# Shaping a Minibinder Against an FHA Domain Protein

The target is an FHA domain-containing protein from Pseudomonadota, possibly a single domain of it. Its site combines a helical stretch, where hydrophobic side chains sit beside glutamates, with loops and strands bearing polar, charged and nonpolar groups.

Target sequence: MASLSQLVDSVVVTTFEVDKPEVRVGRRADNDIRIDEISVSGHHALIECVANAYLEGTVDYYITDRSSTNGTFVNDLRISDRQRLNSGDRVRIGWNEFRFVDEDESAMEKTAYILD

The binder has 76 residues and meets the site with two helices.

Starting sequence: SRERIRELRERIAILLAILAALRAELKALRREREEVRGDSEESERIAREIQTVKNAIRDVLVLIYHNYMELVAEMQ

This is the structural model for those sequences.
């Protein structure tokens, strides 16, 4: 299970679930995550959930910019191609900041800590 | 079997060492990025390196968990 939490001044104001194989992000109402803000393109970005090749039931997450006007950024880098999202990554869609959280990765980090 | 259990534990130990090295590298890259904050080109280069290391960390975490699940299955 994963989420995209919108940040205003480093405070979470809204959390969206990333719970479909394809999660559409944009200003228009037909997006799965609607960001009704002028800097966001109508169909701005796409988040994809792809099955992990090694661990059944675990998914990897990717984000693609859909030819947006103001771009999609991961950790301050404007993406031009499909980009893998890791838990804790900062995502910027137009002027809107988000934090991506992957609960499976967080659980795997806890497991590694206990095993260490 | 006991031999399989030892093998899995040894693999997990190696992967944990790799993870520790990657986390140390990530910390160093983050420090380096702060030191070059006024140089946008160099900061961007380091940010790309940071992303590469984060991808590797996730891959190693997946491998640790995979071997751990096998270990648990072998111990039952």
């Amino acid at each position: 299970m994963a989420s995209l939490s919108q940040l205003v001044d480093s405070v979470v104001v809204t959390t969206f679930e990333v719970d479909k194989p394809e999660v559409r992000v944009g200003r228009r109402a037909d997006n799965d995550i609607r960001i009704d803000e002028i800097s966001v393109s109508g169909h701005h970005a796409l988040i994809e959930c792809v099955a992990n090749a090694y661990l059944e039931g675990t998914v990897d997450y990717y984000i693609t910019d859909r030819s947006s006007t103001n771009g999609t950024f991961v950790n301050d880098l404007r993406i031009s191609d499909r980009q893998r999202l890791n838990s804790g990554d900062r995502v910027r869609i137009g002027w809107n900041e988000f934090r991506f959280v992957d609960e499976d990765e967080s659980a795997m980090e806890k497991t590694a800590y206990i095993l260490d | 079997s006991r031999e399989r259990i030892r093998e899995l534990r040894e693999r997990i130990a190696i992967l944990l060492a790799i993870l520790a090295a990657l986390r140390a590298e990530l910390k160093a890259l983050r420090r380096e990025r702060e030191e070059v904050r006024g140089d946008s080109e160099e900061s961007e280069r380091i940010a790309r390196e940071i992303q590469t290391v984060k991808n590797a960390i996730r891959d190693v975490l997946v491998l640790i968990y995979h071997n751990y699940m096998e270990l648990v299955a072998e111990m039952q």

Nothing here is measured: every structure and outcome is a computed prediction.

At the start, helix 2 supplies most of the interface. Its early turns lie against target Leu77, its middle forms hydrogen bonds and salt bridges, and its later turns cover the target's helical stretch. Each trial applies one or more swaps to the working design, meaning the best design so far.

## Along helix 2

Trial 1 examines Leu61→Glu + Tyr65→Phe. Predicted binding is greatly diminished, and the swaps are dropped.

Binder Leu61 rests against target Met108 and Glu109. A glutamate there gives up the methionine contact and puts a negative charge near target Glu105 and Glu109. Binder Phe65, meanwhile, keeps the tyrosine's contacts with target Leu55, Met108 and Thr111. Repulsion and lost packing at position 61 are the likelier explanation, although the missing tyrosine hydroxyl could also matter.

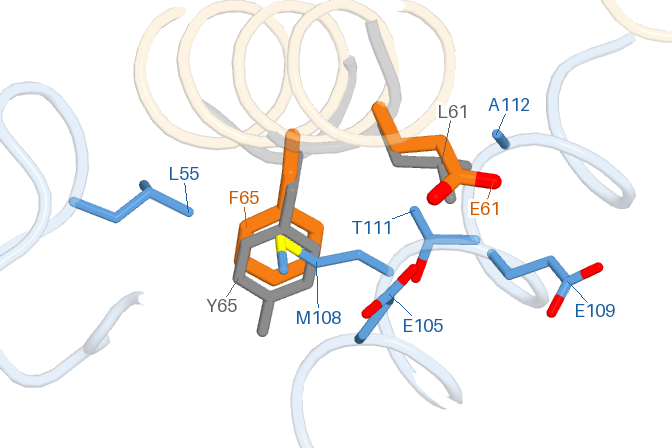
Leu61→Glu and Tyr65→Phe, with old side chains in gray, new ones in orange, and target residues including Leu55, Glu105, Met108 and Glu109 in blue. Dashes in these pictures mark polar contacts in a single prediction; the text counts only contacts that most of the models share.

Trial 2 makes Ile12→Leu + Ala47→Val + Arg48→Phe + Gln51→Ala. Basically, the set pushes predicted binding downward, so the working design stands.

Binder Gln51 hydrogen-bonds to target Asn75 and Asp89, which alanine's methyl group cannot do. Binder Val47 still meets target Leu77, but Phe48 only grazes it, where the arginine lay against it. On helix 1, Leu12 settles onto target Leu115 while Leu16 loses target Asp116. The lost hydrogen bonds are a plausible cost, though no swap is tested alone.

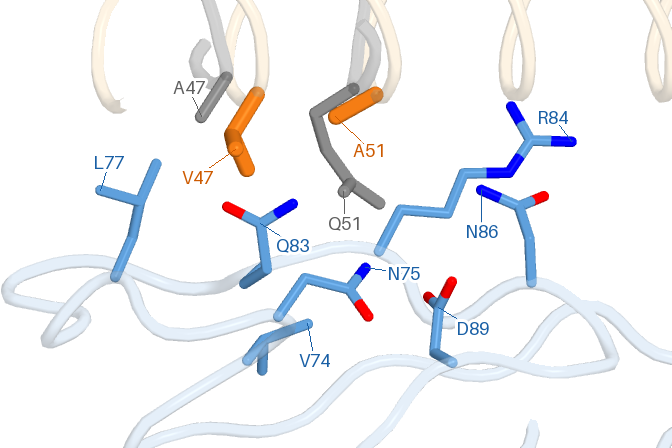
Gln51→Ala and Ala47→Val, with target residues including Asn75, Leu77, Gln83, Asn86 and Asp89.

Trial 3 builds the Val62→Phe + Tyr68→Leu variant from the working design. It is predicted to bind neither appreciably more strongly nor more weakly, and is set aside.

Binder Val62 contacts target Met108, and the larger phenylalanine also reaches target Asn52, Tyr54, Leu55, Thr58 and Glu105. Binder Leu68 keeps the tyrosine's contact with target Leu115 but loses Thr111. Among other shifts, binder Ile64 leaves target Ala112 and binder Tyr65 leaves target Thr111. Gains along the loop may be offset by losses along the target helix.

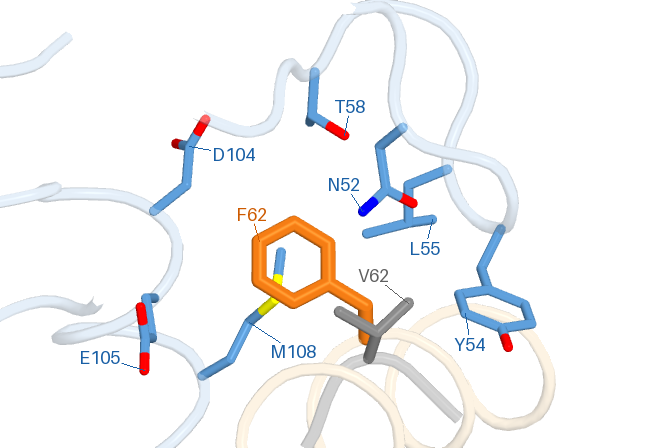
Val62→Phe, with target residues including Asn52, Tyr54, Leu55 and Met108.

Trial 4 is Glu44→Phe + Arg48→Thr. Per the model, binding moves neither up nor down to any clear degree, and neither swap is kept.

Both original side chains lean on target Leu77, presumably through their nonpolar stems. Binder Phe44 maintains that contact, while the short Thr48 hardly reaches it. This end of the interface seems tolerant of quite different chemistry.

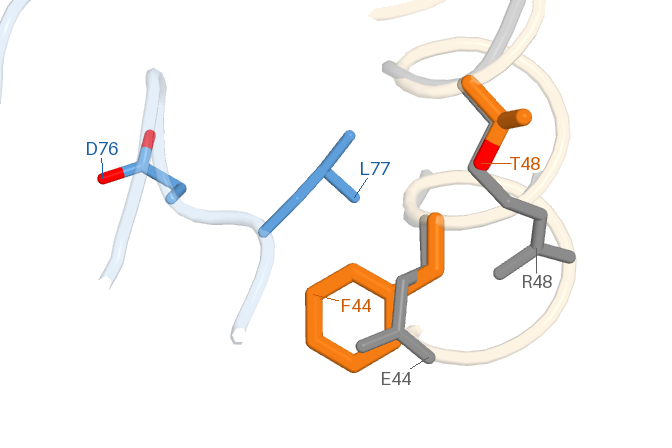
Glu44→Phe and Arg48→Thr beside target Asp76 and Leu77.

## Helix 1 and the ends of helix 2

Trial 5 introduces Arg23→Lys. In this model, the swap appears to leave the binder no better or worse at binding, and it is not retained.

On helix 1, Arg23 only brushes target Glu109, whereas lysine forms a salt bridge with it. Elsewhere, binder Gln51 loses its hydrogen bond to target Asp89. Salt bridges often yield little because both charges must shed some water to pair, which may apply here.

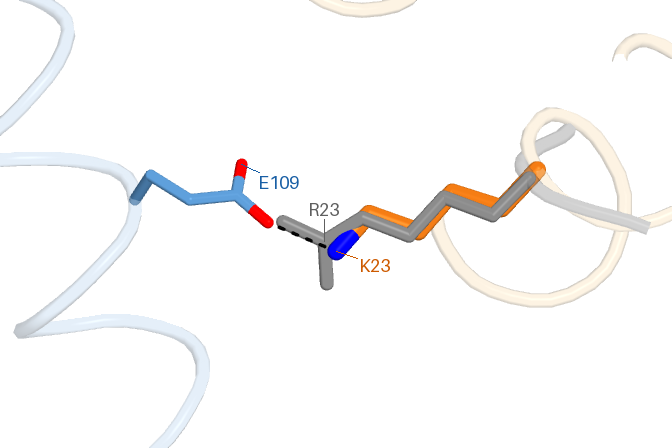
Arg23→Lys beside target Glu109.

In trial 6, grafting Glu44→Asp + Met69→Leu onto the working design improves its predicted grip on the target. Both swaps are carried forward.

Binder Asp44 keeps the negative charge and the contact with target Leu77 on a shorter side chain. Toward the other end of helix 2, Leu69 lightly touches target Leu55, where methionine had no consistent partner. Binder Lys54 gains packing against target Asn86, and binder Gln51 again lets go of target Asp89, so that bond seems dispensable. These small changes do not clearly explain the gain, and neither swap can take the credit alone.

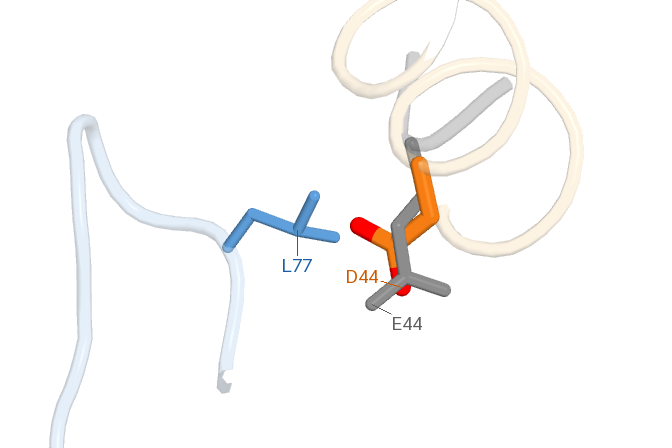
Glu44→Asp beside target Leu77.

## The polar center and the Leu77 patch of the target

Trial 7 examines Leu19→Glu + Arg33→Lys + Ala47→Asn + Arg58→Leu. Modelled binding is sharply diminished, and the set is discarded.

The variant cannot be placed reliably on the target, so only the old contacts offer clues. Binder Leu19, Arg33 and Ala47 make glancing contacts in the working design. Binder Arg58 forms salt bridges with target Asp60, Asp102 and Glu105, and hydrogen-bonds to the backbone of target Val59. Leucine could leave this polar patch without a partner, but the other swaps, including the new charge at position 19, may contribute.

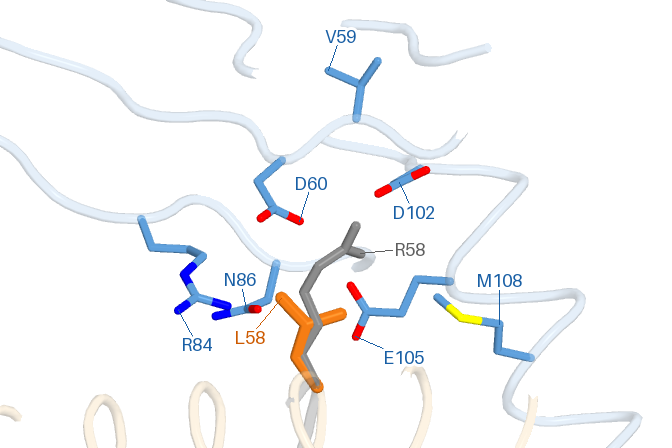
Arg58→Leu, laid onto the earlier design's pose, with target residues including Val59, Asp60, Arg84, Asp102 and Glu105.

Trial 8 tries Arg48→Met. Basically, predicted binding stays where it is, and the arginine remains.

Methionine lies against target Leu77 just as arginine does. The shared feature is a long, flexible stem, which suggests that this contact has little use for the positive charge.

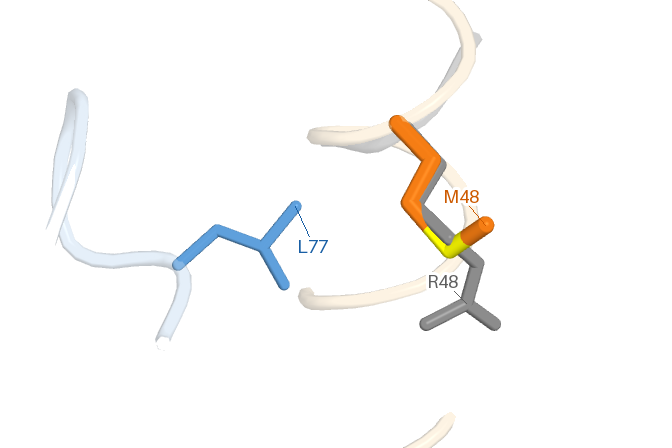
Arg48→Met beside target Leu77.

## Helix 1 and the middle of helix 2

Trial 9 builds the Arg11→Ile variant. It is the stronger binder by prediction and becomes the working design.

Neither side chain at this helix 1 position makes a lasting contact with the target, so the interface does not explain the result. Removing a charge from an arginine-rich stretch might help the binder's own fold, but that is conjecture.

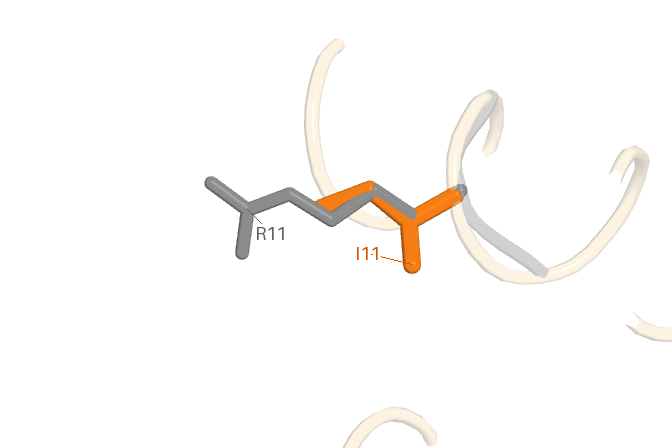
Arg11→Ile, with no target residue near enough to draw.

Trial 10 is Leu26→Lys + Arg31→Glu. Per the model, binding stays about level with the working design, which is unchanged.

Both helix 1 positions lack a regular target partner before and after. Elsewhere, binder Gln51 regains its bond to target Asp89 and binder Leu63 meets target Tyr54, while binder Arg33 loses a hydrogen bond to the backbone of target Asn75. Contacts can evidently rearrange with little net effect.

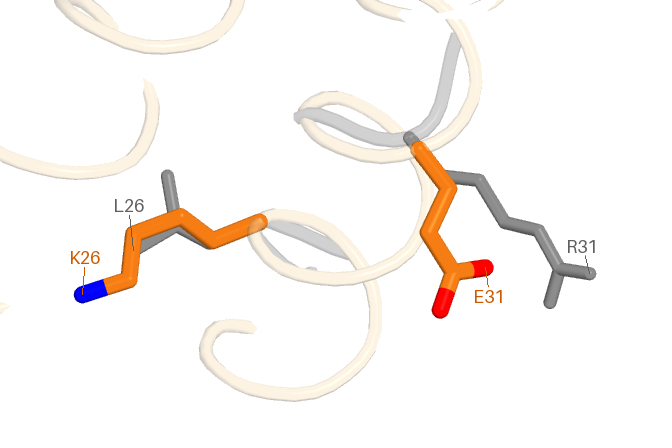
Leu26→Lys and Arg31→Glu, with no target residue within drawing range.

Trial 11 introduces Leu16→Val + Asn55→Lys. In this model, the pair appears to leave the binder far worse at binding, and it is rejected.

No dependable arrangement of the complex emerges. In the working design, binder Leu16 nestles against target Ala112, Leu115 and Asp116, which a shorter valine might struggle to reach. Binder Asn55 lies against target Arg84 and hydrogen-bonds to target Asn86, so lysine would bring a positive charge beside an arginine. This trial cannot separate the two possibilities.

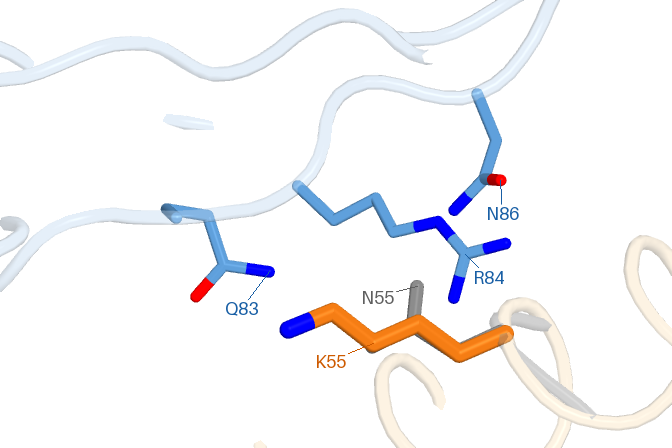
Asn55→Lys, superimposed on the earlier design's pose, with target Gln83, Arg84 and Asn86.

In trial 12, grafting Arg31→Glu alone onto the working design leaves its predicted grip essentially unchanged. The swap is not adopted.

Neither residue engages the target steadily. Together with trial 10, this suggests that the sign of the charge at binder position 31 matters little.

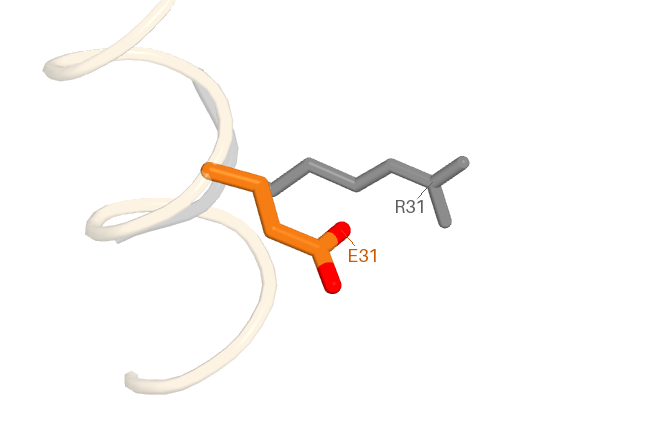
Arg31→Glu, with no target residue close enough to show.

Trial 13 examines Arg23→Lys again, now in the updated working design. Computed binding is practically unaffected, so arginine stays.

As in trial 5, lysine turns a marginal contact with target Glu109 into a salt bridge. In both backgrounds, an attractive-looking ion pair brings no clear benefit.

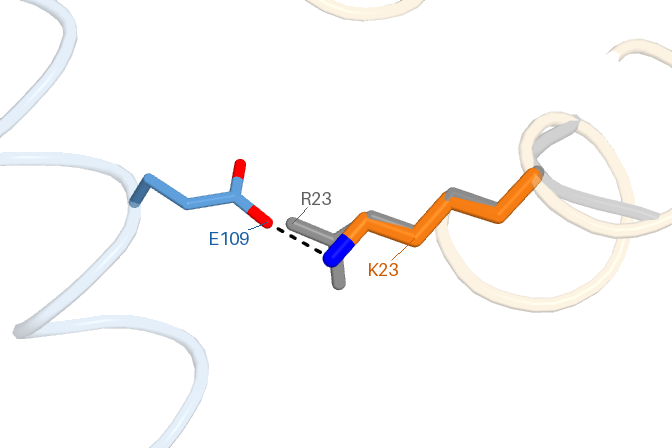
Arg23→Lys with target Glu109.

## The polar center and the hydrophobic face

Trial 14 makes Arg37→Ser + Arg58→Ser + His66→Lys + Tyr68→His. Basically, the set pushes predicted binding upward, and all four swaps enter the working design.

Binder Arg58, for all its salt bridges, sits near the like charge of target Arg84. Serine gives up those bridges, removes that repulsion and hydrogen-bonds to target Asn86 and Glu105. Leucine in trial 7 also removes the charge but cannot form such bonds, so polarity may matter more here than charge.

Binder Lys66 preserves the histidine's hydrogen bond to the backbone of target Tyr54 and adds packing against target Leu55. Binder His68 retains the tyrosine's contacts with target Thr111 and Leu115, while position 37, in the binder's loop, has no stable partner either way. Binder Asp59 and Leu63 also come to rest against target Tyr54. The gain belongs to the four swaps as a group.

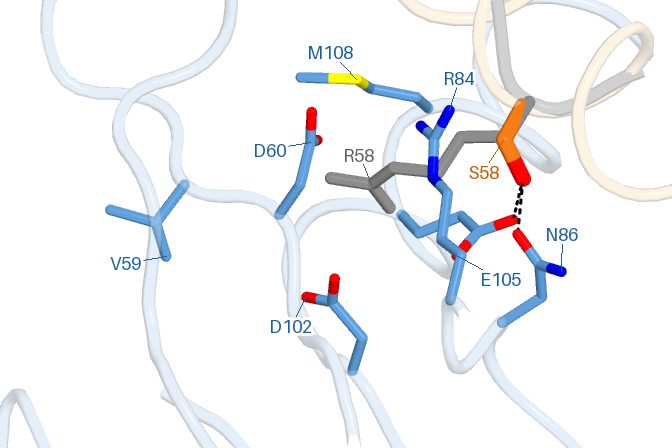
Arg58→Ser, with target residues including Asp60, Arg84, Asn86, Asp102 and Glu105.

Trial 15 builds the Asn55→Lys variant from the working design. It is predicted to be by far the weaker binder, and asparagine stays.

As in trial 11, the binder has no trustworthy placement, but now the lysine alone is enough to cause this. It probably disrupts the hydrogen bond to target Asn86 while forcing a longer, positive side chain against target Arg84. The effect of Leu16→Val by itself remains unknown.

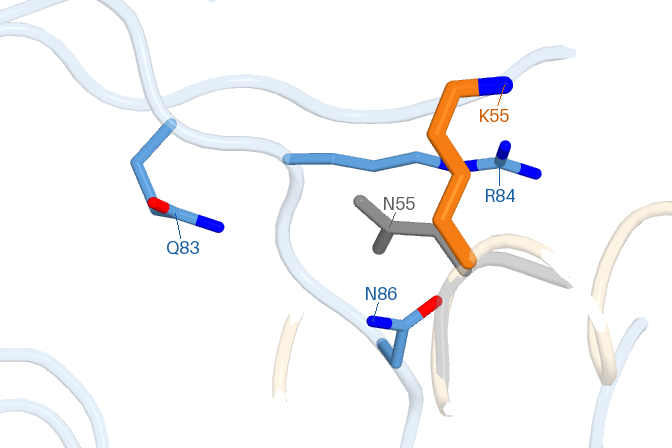
Asn55→Lys, overlaid on the earlier design's pose, beside target Gln83, Arg84 and Asn86.

Trial 16 is Arg23→Thr + Ala47→Met + Ile64→Leu + Tyr65→Phe. Per the model, binding moves steeply downward, and the working design stands.

Binder Arg23 by now forms a salt bridge with target Glu109, which threonine loses. Binder Phe65 keeps target Leu55 and Met108 but loses Thr111. Binder Leu64 still meets target Ala112, and binder Met47 reaches target Asn75 as well as Leu77. Among other shifts, binder Leu16 leaves target Ala112 and binder Asp59 leaves target Tyr54. Scattered losses may add up. Tyr65→Phe also appears in trial 1, which makes it suspect, though it is never isolated.

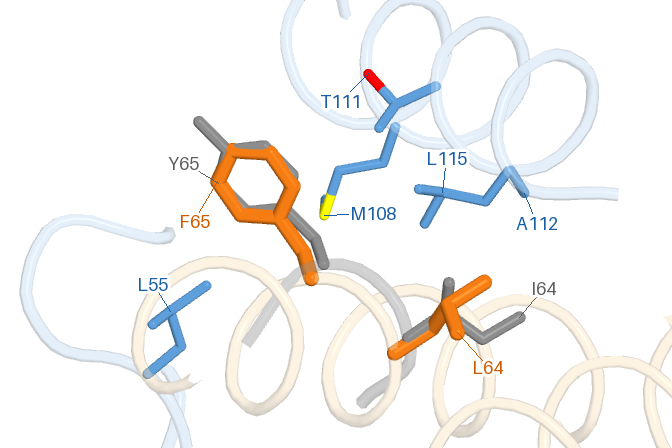
Tyr65→Phe and Ile64→Leu, with target Leu55, Met108, Thr111, Ala112 and Leu115.

## The interface as a whole

The best design comes from trial 14 and is predicted to bind far better than the start, with a confidently modelled interface. It carries Arg11→Ile + Arg37→Ser + Glu44→Asp + Arg58→Ser + His66→Lys + Tyr68→His + Met69→Leu.

Final sequence: SRERIRELREIIAILLAILAALRAELKALRREREEVSGDSEESDRIAREIQTVKNAISDVLVLIYKNHLELVAEMQ

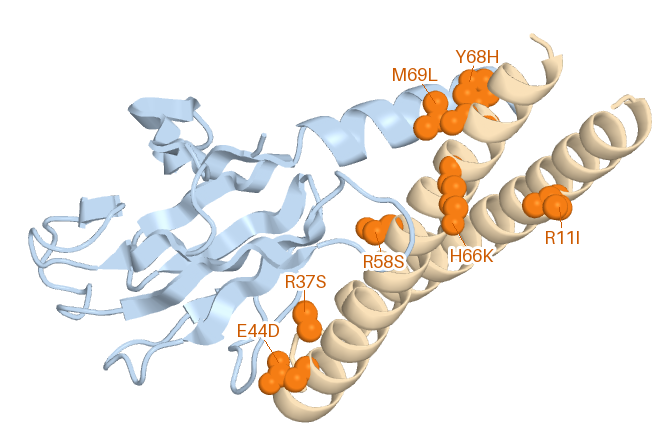
The whole final complex, with the target in pale blue, the binder in pale orange, and side chains that differ from the start as orange spheres.

At the center, the predictions favor compact polar side chains. Binder Asn55, against target Arg84 and Asn86, has the clearest support. Around it, binder Gln51 and Ser58 supply hydrogen bonds, while binder Lys54 and Asp59 pair with target Asp89 and Arg84 respectively.

Over the target's helical stretch, the favored design keeps nonpolar binder residues at Leu16, Leu61, Val62 and Ile64, with rings at Tyr65 and His68. Binder Leu63 and Lys66 extend the interface to the loop bearing target Tyr54. Binder positions 44 and 48, beside target Leu77, accept varied side chains, and isoleucine is favored at binder position 11 despite having no steady contact.

The predictions argue most directly against lysine at binder position 55. Combined swaps also counsel caution with a negative charge at 61, a hydrophobic residue at 58, and the loss of the Gln51 amide or Tyr65 hydroxyl. Overall, they favor matched polar groups at the center and preserved nonpolar packing beside it over simply adding bulk or salt bridges.